Nanobody design against a UspA domain-containing protein from Leuconostoc fallax

Target sequence: MINTIVIPTDGSDTALRAIKYGIGLAKKFDAKIIIVSVIQYPIVTAHTGGPILYEPISDGFDKAANENVSEAIDLIKAEGVAYDALIEKGDPRFVLTTQVVDQFHPDLIVMGKTGTNALTRLLIGSTARYVAENAETNVLLVK

Starting nanobody, numbered sequentially rather than by an antibody scheme: QVQLQESGGGLVQPGGSLRLSCAASGTSFVIVEMGWYRQAPGKERELVASITLSGSTDYAESVEGRFTISRDNVKNTLYLQMNSLKPEDTAMYYCRDDLRGSWGQGTQVTVSS

A model of the two together, with the target as the first chain:
């Protein structure tokens, strides 16, 4: 029925709630959780030239992604749920609806409704909206 | 598939030091739990040290205080610093992805006068 659940994480509180909710589901279905962190490097444009990416900025994003994944794995492992994890680079909208779906064929994507603290319950983050509208996999949004 | 490549082995005198490295490649997968194992001639392979993604470590009693495991998550590399080496540390040393059960090819450490 449900054997594979993908849970993206960006380190936000809503992503953490999605992880906790997904652990509960995985225990009920004896399912495996795939944690996905997607690094979208900022484009820093020099005044007179094209985009540049400073190495210290890149290292900071890489480090944060590893910390976010580590936090998620600690929670999942403590509950005895089967898991794996990956860190991808790119646009999270496309990574989550194409690359991840093609690679894992998940039965469910469980994700936070927003990537930041929401001021209202009606607000849906752009990544969550895109995934819910475009993924060929069932999507569960967690508030 | 995760590919694991060990390096840093060699011949060393008792009391000497070596630093082993294990480079992981070939995937976007995060290697969550990693370990160093060793196998001496005629003996079974045994755990030497393990480390989690968050940096929690565990050591065999025979090496505690002398060996230090570490990892660089950005470079996807596992290390074993081996100090105060003894002849009984002579073995083939293997890196392992403990979650997936994947092994490297091993690197020989020989402690001899």
């Amino acid at each position: 029925m449900i054997n594979t659940i993908v849970i993206p994480t960006d380190g936000s509180d809503t992503a953490l709630r999605a992880i906790k909710y997904g652990i509960g589901l995985a225990k009920k279905f004896d399912a495996k959780i795939i944690i996905v962190s997607v690094i979208q490097y900022p484009i820093v444009t020099a005044h007179t030239g094209g985009p540049i990416l400073y190495e210290p900025i890149s290292d900071g994003f890489d480090k944060a992604a590893n910390e976010n994944v580590s936090e998620a794995i600690d929670l999942i492992k403590a509950e005895g749920v089967a898991y794996d994890a990956l860190i991808e680079k790119g646009d999270p909208r496309f990574v989550l609806t194409t690359q991840v779906v093609d690679q894992f064929h998940p039965d469910l994507i469980v994700m936070g409704k927003t990537g930041t603290n929401a001021l209202t319950r009606l607000l849906i983050g752009s990544t969550a909206r895109y995934v819910a509208e475009n993924a060929e996999t069932n999507v569960l949004l967690v508030k | 598939q995760v590919q694991l490549q060990e390096s840093g082995g060699g011949l060393v005198q008792p009391g000497g030091s070596l630093r082993l490295s294990c480079a992981a490649s070939g995937t976007s997968f995060v290697i969550v739990e990693m370990g160093w194992y060793r196998q001496a001639p005629g003996k079974e392979r045994e755990l030497v040290a393990s480390i989690t993604l968050s940096g929690s470590t565990d050591y065999a009693e025979s090496v505690e205080g002398r060996f230090t495991i570490s990892r660089d998550n950005v470079k996807n590399t596992l290390y074993l610093q081996m100090n105060s080496l003894k002849p009984e540390d002579t073995a083939m040393y293997y890196c392992r992805d403990d979650l997936r059960g994947s092994w490297g090819q091993g690197t020989q450490v020989t402690v001899s006068s």

All structures and binding effects described here were computed, not measured.

Step 1. S28Y was predicted to weaken binding to the target. In CDR1, S28 had rested against target L86 and made two hydrogen bonds, one backbone to backbone with I87 and one to E88. Tyrosine packed against L86 and E88 but made neither bond, suggesting that its large ring kept the loop from lying close along this target strand. The starting design remained the template, the best design so far and the basis for the next mutation.

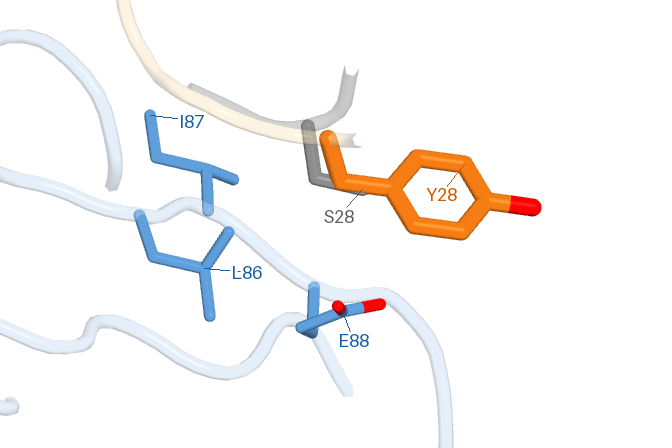
S28Y near target L86, I87 and E88, with the old side chain in gray, the new one in orange and target residues in blue. Here and below, any dashes link polar atoms that lie close in one sampled model; the description keeps to bonds found in a majority of the models.

Step 2. Computed for S54L with R100G: much weaker binding. S54 in CDR2 had only grazed target S70 and D74, whereas R100 in CDR3 had formed a salt bridge with target D84. The variant could not be placed reliably on the target. Glycine cannot supply that charge pair, which is a plausible cause, but the two mutations were not tested separately. Both were dropped.

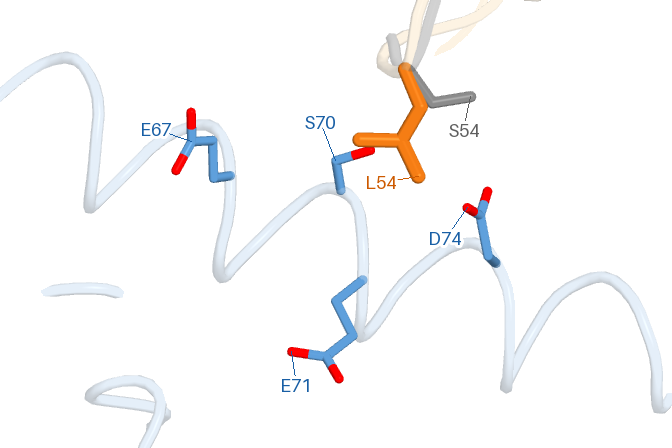
S54L near target E67, S70, E71 and D74, with the variant laid onto the earlier design's pose.

Step 3. L99V was evaluated, and this binder was predicted to bind more weakly than the template. L99 in CDR3 had leaned on target Y83, and with valine the binding mode became uncertain. The shorter side chain may have been unable to reach the tyrosine. Leucine stayed.

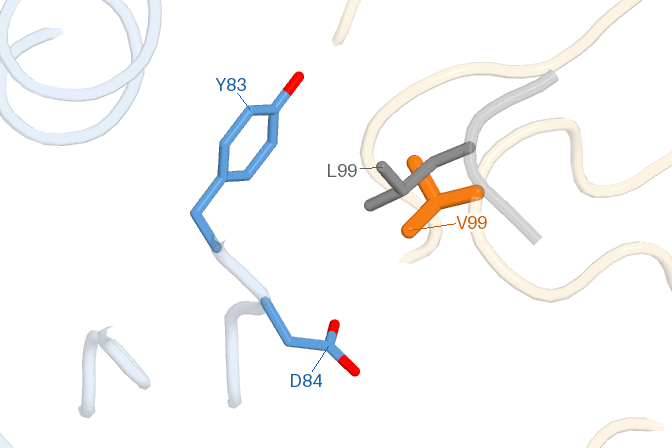
L99V beside target Y83 and D84.

Step 4. The variant carrying F29S and T52W showed a predicted loss of affinity. F29 in CDR1 had packed against target D84 and F104, while T52 in CDR2 had just brushed target K77. No dependable model of the complex emerged. Serine may have removed a useful nonpolar surface, or tryptophan may have crowded the edge of the site. Neither was kept.

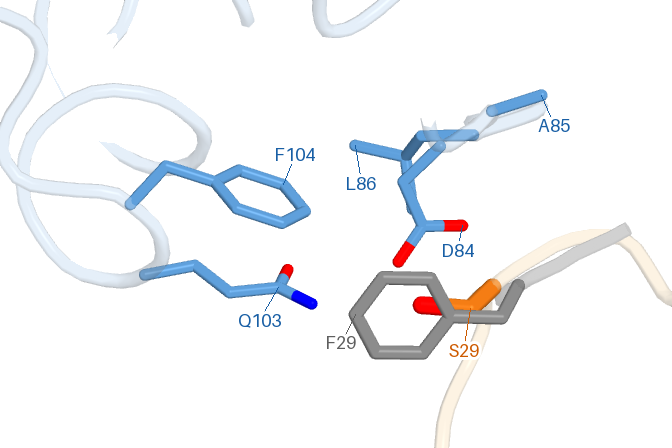
F29S near target D84, L86, Q103 and F104.

Step 5. L53P together with R100K was predicted to weaken binding greatly. L53 in CDR2 had covered V69 and S70 on a target helix, and R100 had paired with target D84. The variant had no well-defined position on the target. Lysine preserves the charge, while proline shortens the side chain and constrains the backbone, so L53P was the likelier cause, though it was not isolated. The template was unchanged.

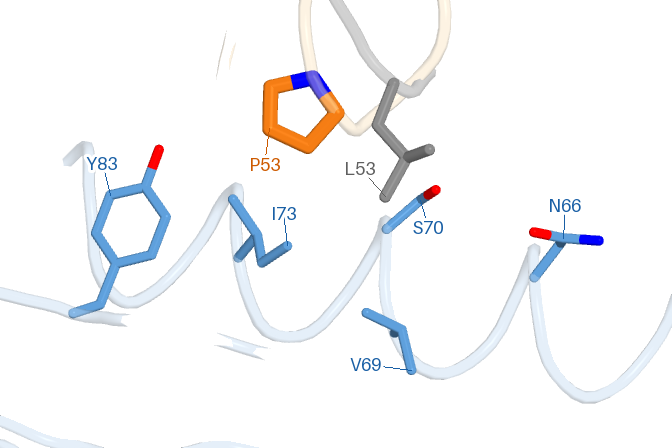
L53P near target N66, V69, S70 and I73.

Step 6. Computed for V30F: weaker binding. V30 in CDR1 had nestled among target V69, A85, L86 and I87, with its backbone hydrogen-bonded to that of A85. With phenylalanine, no convincing bound arrangement was found. The space between helix and strand was probably too tight for an aromatic ring, and valine was retained.

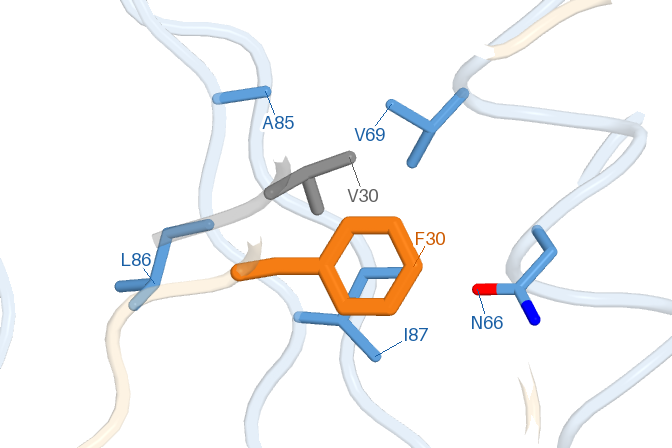
V30F among target V69, A85, L86 and I87.

Step 7. V32L was evaluated next and was expected to bind about as strongly as the template. V32 in CDR1 had touched target I73 and Y83, and leucine extended this to D84 and A85. Binder E33 also gained a hydrogen bond to Y83, but binder V30 lost contact with V69 and binder L99 with Y83. The gains and losses apparently cancelled, and the mutation was not adopted.

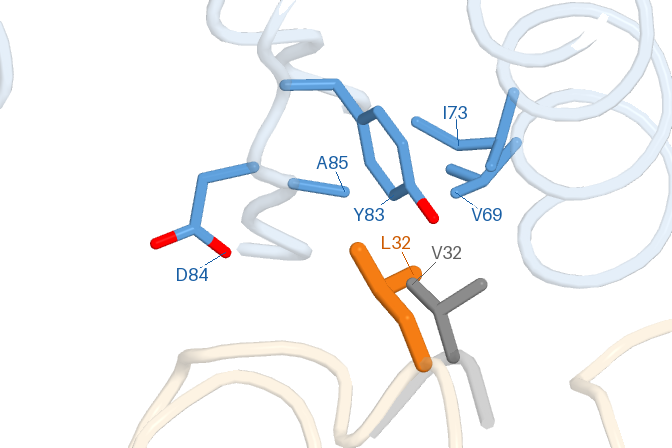
V32L near target I73, Y83, D84 and A85.

Step 8. The I31P variant gave a predicted gain in affinity. Neither isoleucine nor proline at this CDR1 position made lasting contact with the target, and its neighbours gave up some packing, V30 against target V69 and V32 against target I73. The contacts therefore did not explain the gain. Proline may have stiffened the loop in a shape suited to the target strand. This variant became the template.

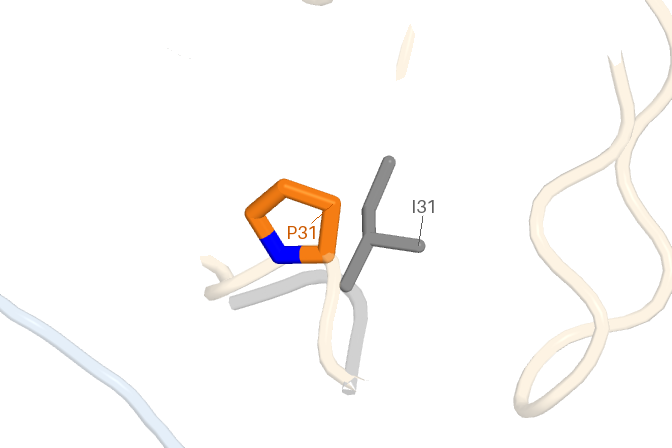
I31P, with no target residue close enough to be drawn.

Step 9. V32I combined with R100K was predicted to strengthen binding. In the new template, V32 had only skimmed target I73, Y83 and A85, whereas isoleucine packed against all three and D84. K100 kept the salt bridge to target D84 but lacked a hydrogen bond that arginine had made to the A85 backbone, and binder L99 lost a contact with D84. Fuller nonpolar packing at position 32 may have helped, but the credit could not be divided. Both mutations were carried forward.

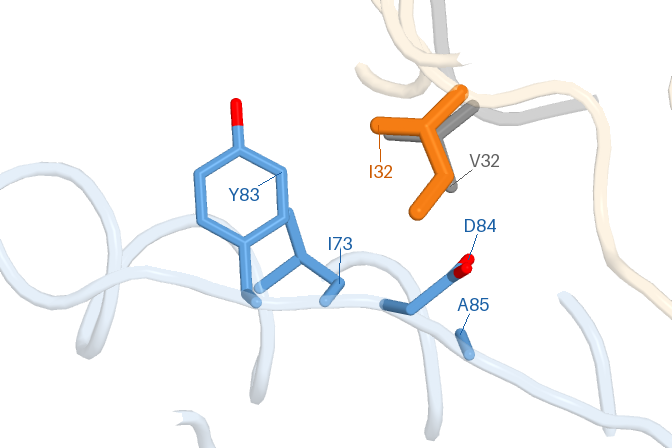
V32I beside target I73, Y83, D84 and A85.

Step 10. Computed for I32L with L53I: far weaker binding. L32 retained only target Y83 from the patch that isoleucine had covered, and position 53 shifted from target V69 and S70 to I73. Binder S28 lost its hydrogen bonds to I87 and E88, and binder E33 lost its bond to Y83. New contacts from binder S28, F29 and N73 to target Q103, I34 and N66, respectively, did not compensate. Both mutations changed only side-chain branching, yet together they seemed to shift the binder along the site. They were discarded.

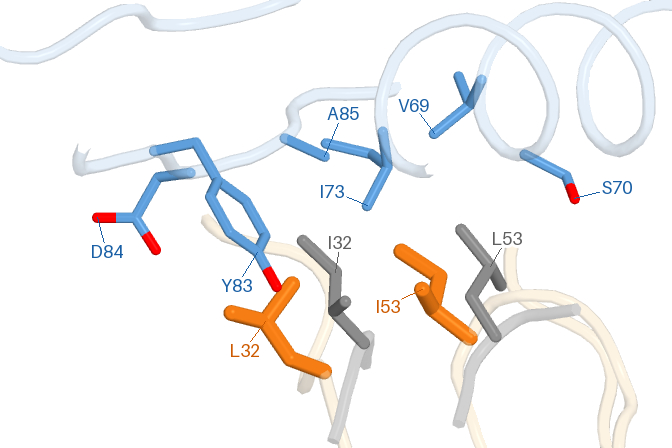
I32L and L53I near target V69, S70, I73, Y83, D84 and A85.

Step 11. F29I was evaluated, and this binder was predicted to bind much more weakly than the template. Phenylalanine had lain against target D84 and F104, but the isoleucine variant had no trustworthy placement. Hydrophobicity alone was evidently not enough. A shorter side chain branched next to the backbone may have fallen short of F104. The template kept F29.

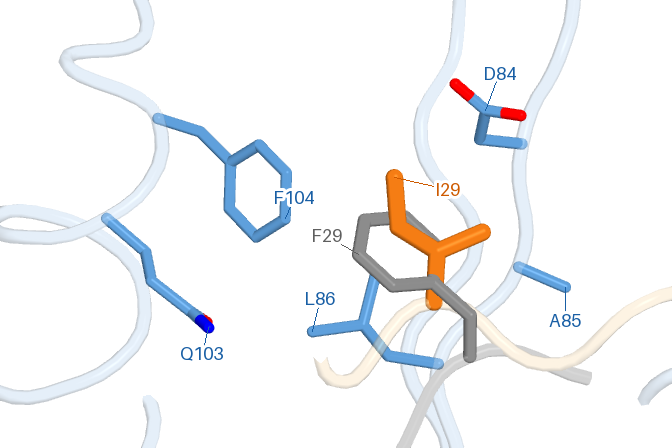
F29I near target D84, L86, Q103 and F104.

Step 12. The I32F variant showed a large predicted loss of affinity. I32 had fitted against target I73, Y83, D84 and A85, and phenylalanine left the modelled complex poorly defined. This space had accepted valine, leucine and isoleucine, so the rigid ring was probably too bulky. Isoleucine stayed.

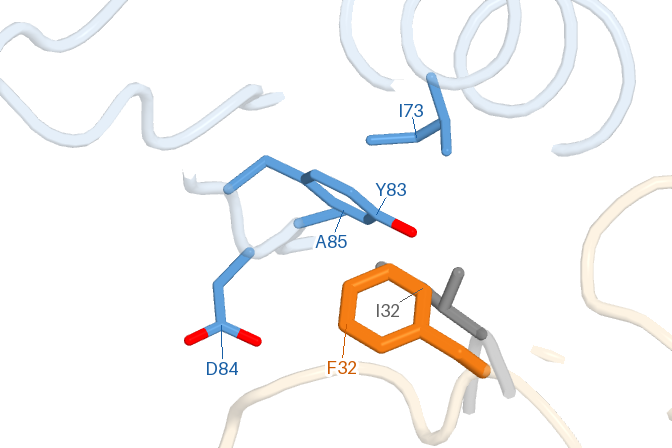
I32F among target I73, Y83, D84 and A85.

Step 13. L99V, now on the updated template, was predicted to weaken binding sharply. Leucine had packed against target Y83, while valine made only glancing contact with Y83 and D84. Together with step 3, this suggested that the position needed the extra reach of leucine. The mutation was again rejected.

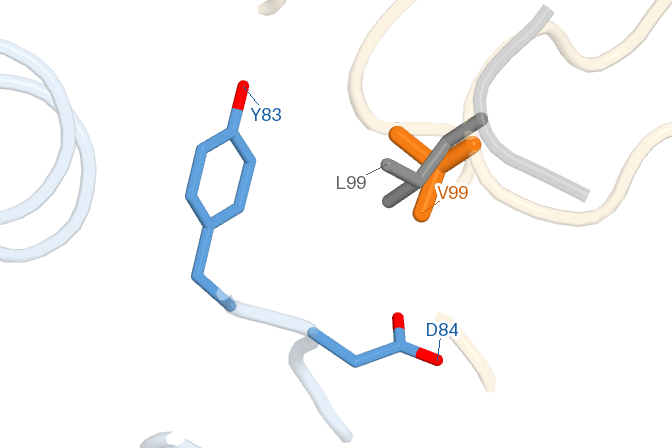
L99V near target Y83 and D84.

Step 14. Computed for S28T: much weaker binding. Serine's packing on target L86 and hydrogen bonds to I87 and E88 gave way to faint contacts with A85, L86, E88, Q103 and F104. Threonine also carries a hydroxyl, but its added methyl group may have disturbed the close fit against the strand. Serine was kept.

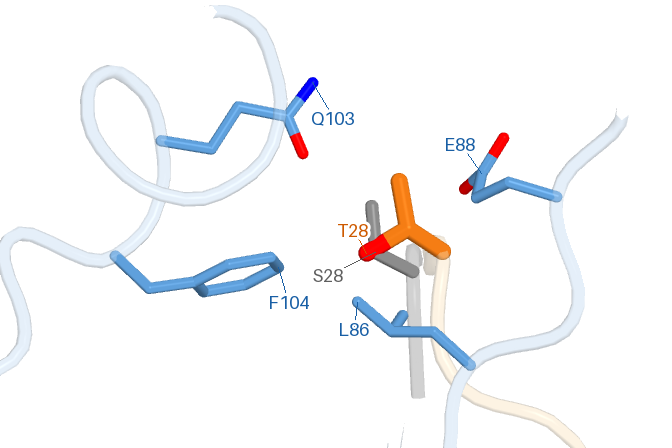
S28T near target L86, E88, Q103 and F104, with the old binder laid onto the new pose.

Step 15. S28T was evaluated with K100R, and this binder was expected to bind far more weakly than the template. This time T28 packed against target L86 and E88 and kept the backbone bond to I87, but the hydrogen bond to E88 was still missing. R100 formed a salt bridge to target D84, as lysine had. Since S28T alone had caused a large predicted loss, it was the likely cause here too, and restoring arginine did not rescue it. Neither mutation was adopted.

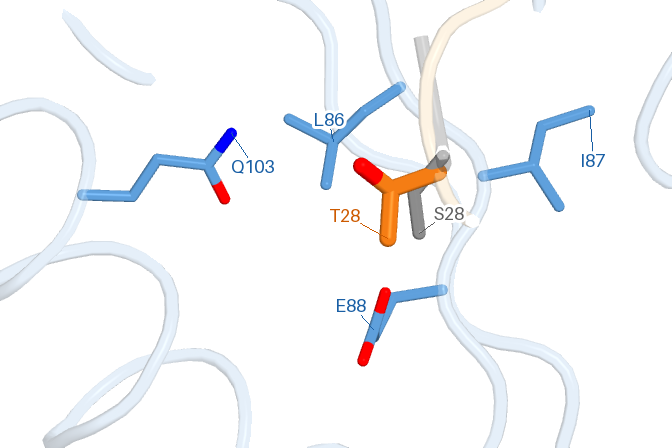
S28T beside target L86, I87, E88 and Q103.

Step 16. The F29M variant gave a predicted affinity gain. Methionine preserved the contacts that phenylalanine had made with target D84 and F104 and added packing against L86. Its long, unbranched side chain could probably bend to fit this surface while keeping the reach that isoleucine and serine lacked. This variant became the template.

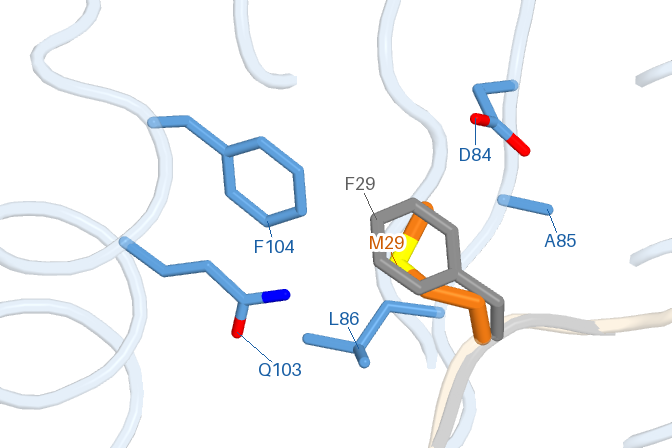
F29M near target D84, L86, Q103 and F104.

The best design overall carried F29M, I31P, V32I and R100K. It was predicted to bind far better than the starting nanobody, with a confidently modelled interface.

Final sequence: QVQLQESGGGLVQPGGSLRLSCAASGTSMVPIEMGWYRQAPGKERELVASITLSGSTDYAESVEGRFTISRDNVKNTLYLQMNSLKPEDTAMYYCRDDLKGSWGQGTQVTVSS

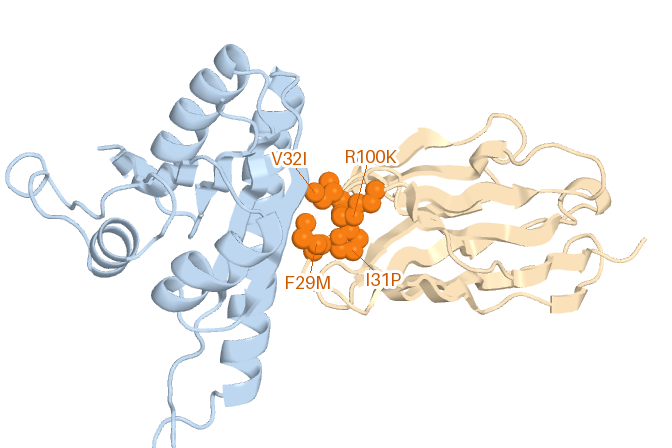
The final complex, with the target in pale blue, the binder in pale orange and the side chains that differ from the start as orange spheres.

Overall, the predictions favored a binder whose CDR1 lay along the target strand from Y83 to E88, with backbone hydrogen bonds from binder S28 to I87 and from binder V30 to A85. Both positions suited compact side chains, and of the residues tried at 28 only serine hydrogen-bonded to target E88. Position 29 did best with a long, flexible nonpolar side chain spanning target D84, L86 and F104. Position 31 favored proline despite making no steady contact, and position 32 suited a medium aliphatic residue, isoleucine in the best design, against target I73 and the strand.

Around this core, the models favored leucine at binder 99 for target Y83 and retained leucine at binder 53 for target V69 and S70. Either lysine or arginine at binder 100 could pair with target D84. Binder E33 bonded to target K77 and Y83, and framework residues N73 and V74 touched target N66 and D62, though these three binder positions were never varied.

The predictions argued against aromatic rings at 28, 30 and 32, threonine at 28, isoleucine at 29 and valine at 99. Serine at 29, replacing L53 and removing the charge at 100 also looked unfavorable, but each was tested only alongside another mutation.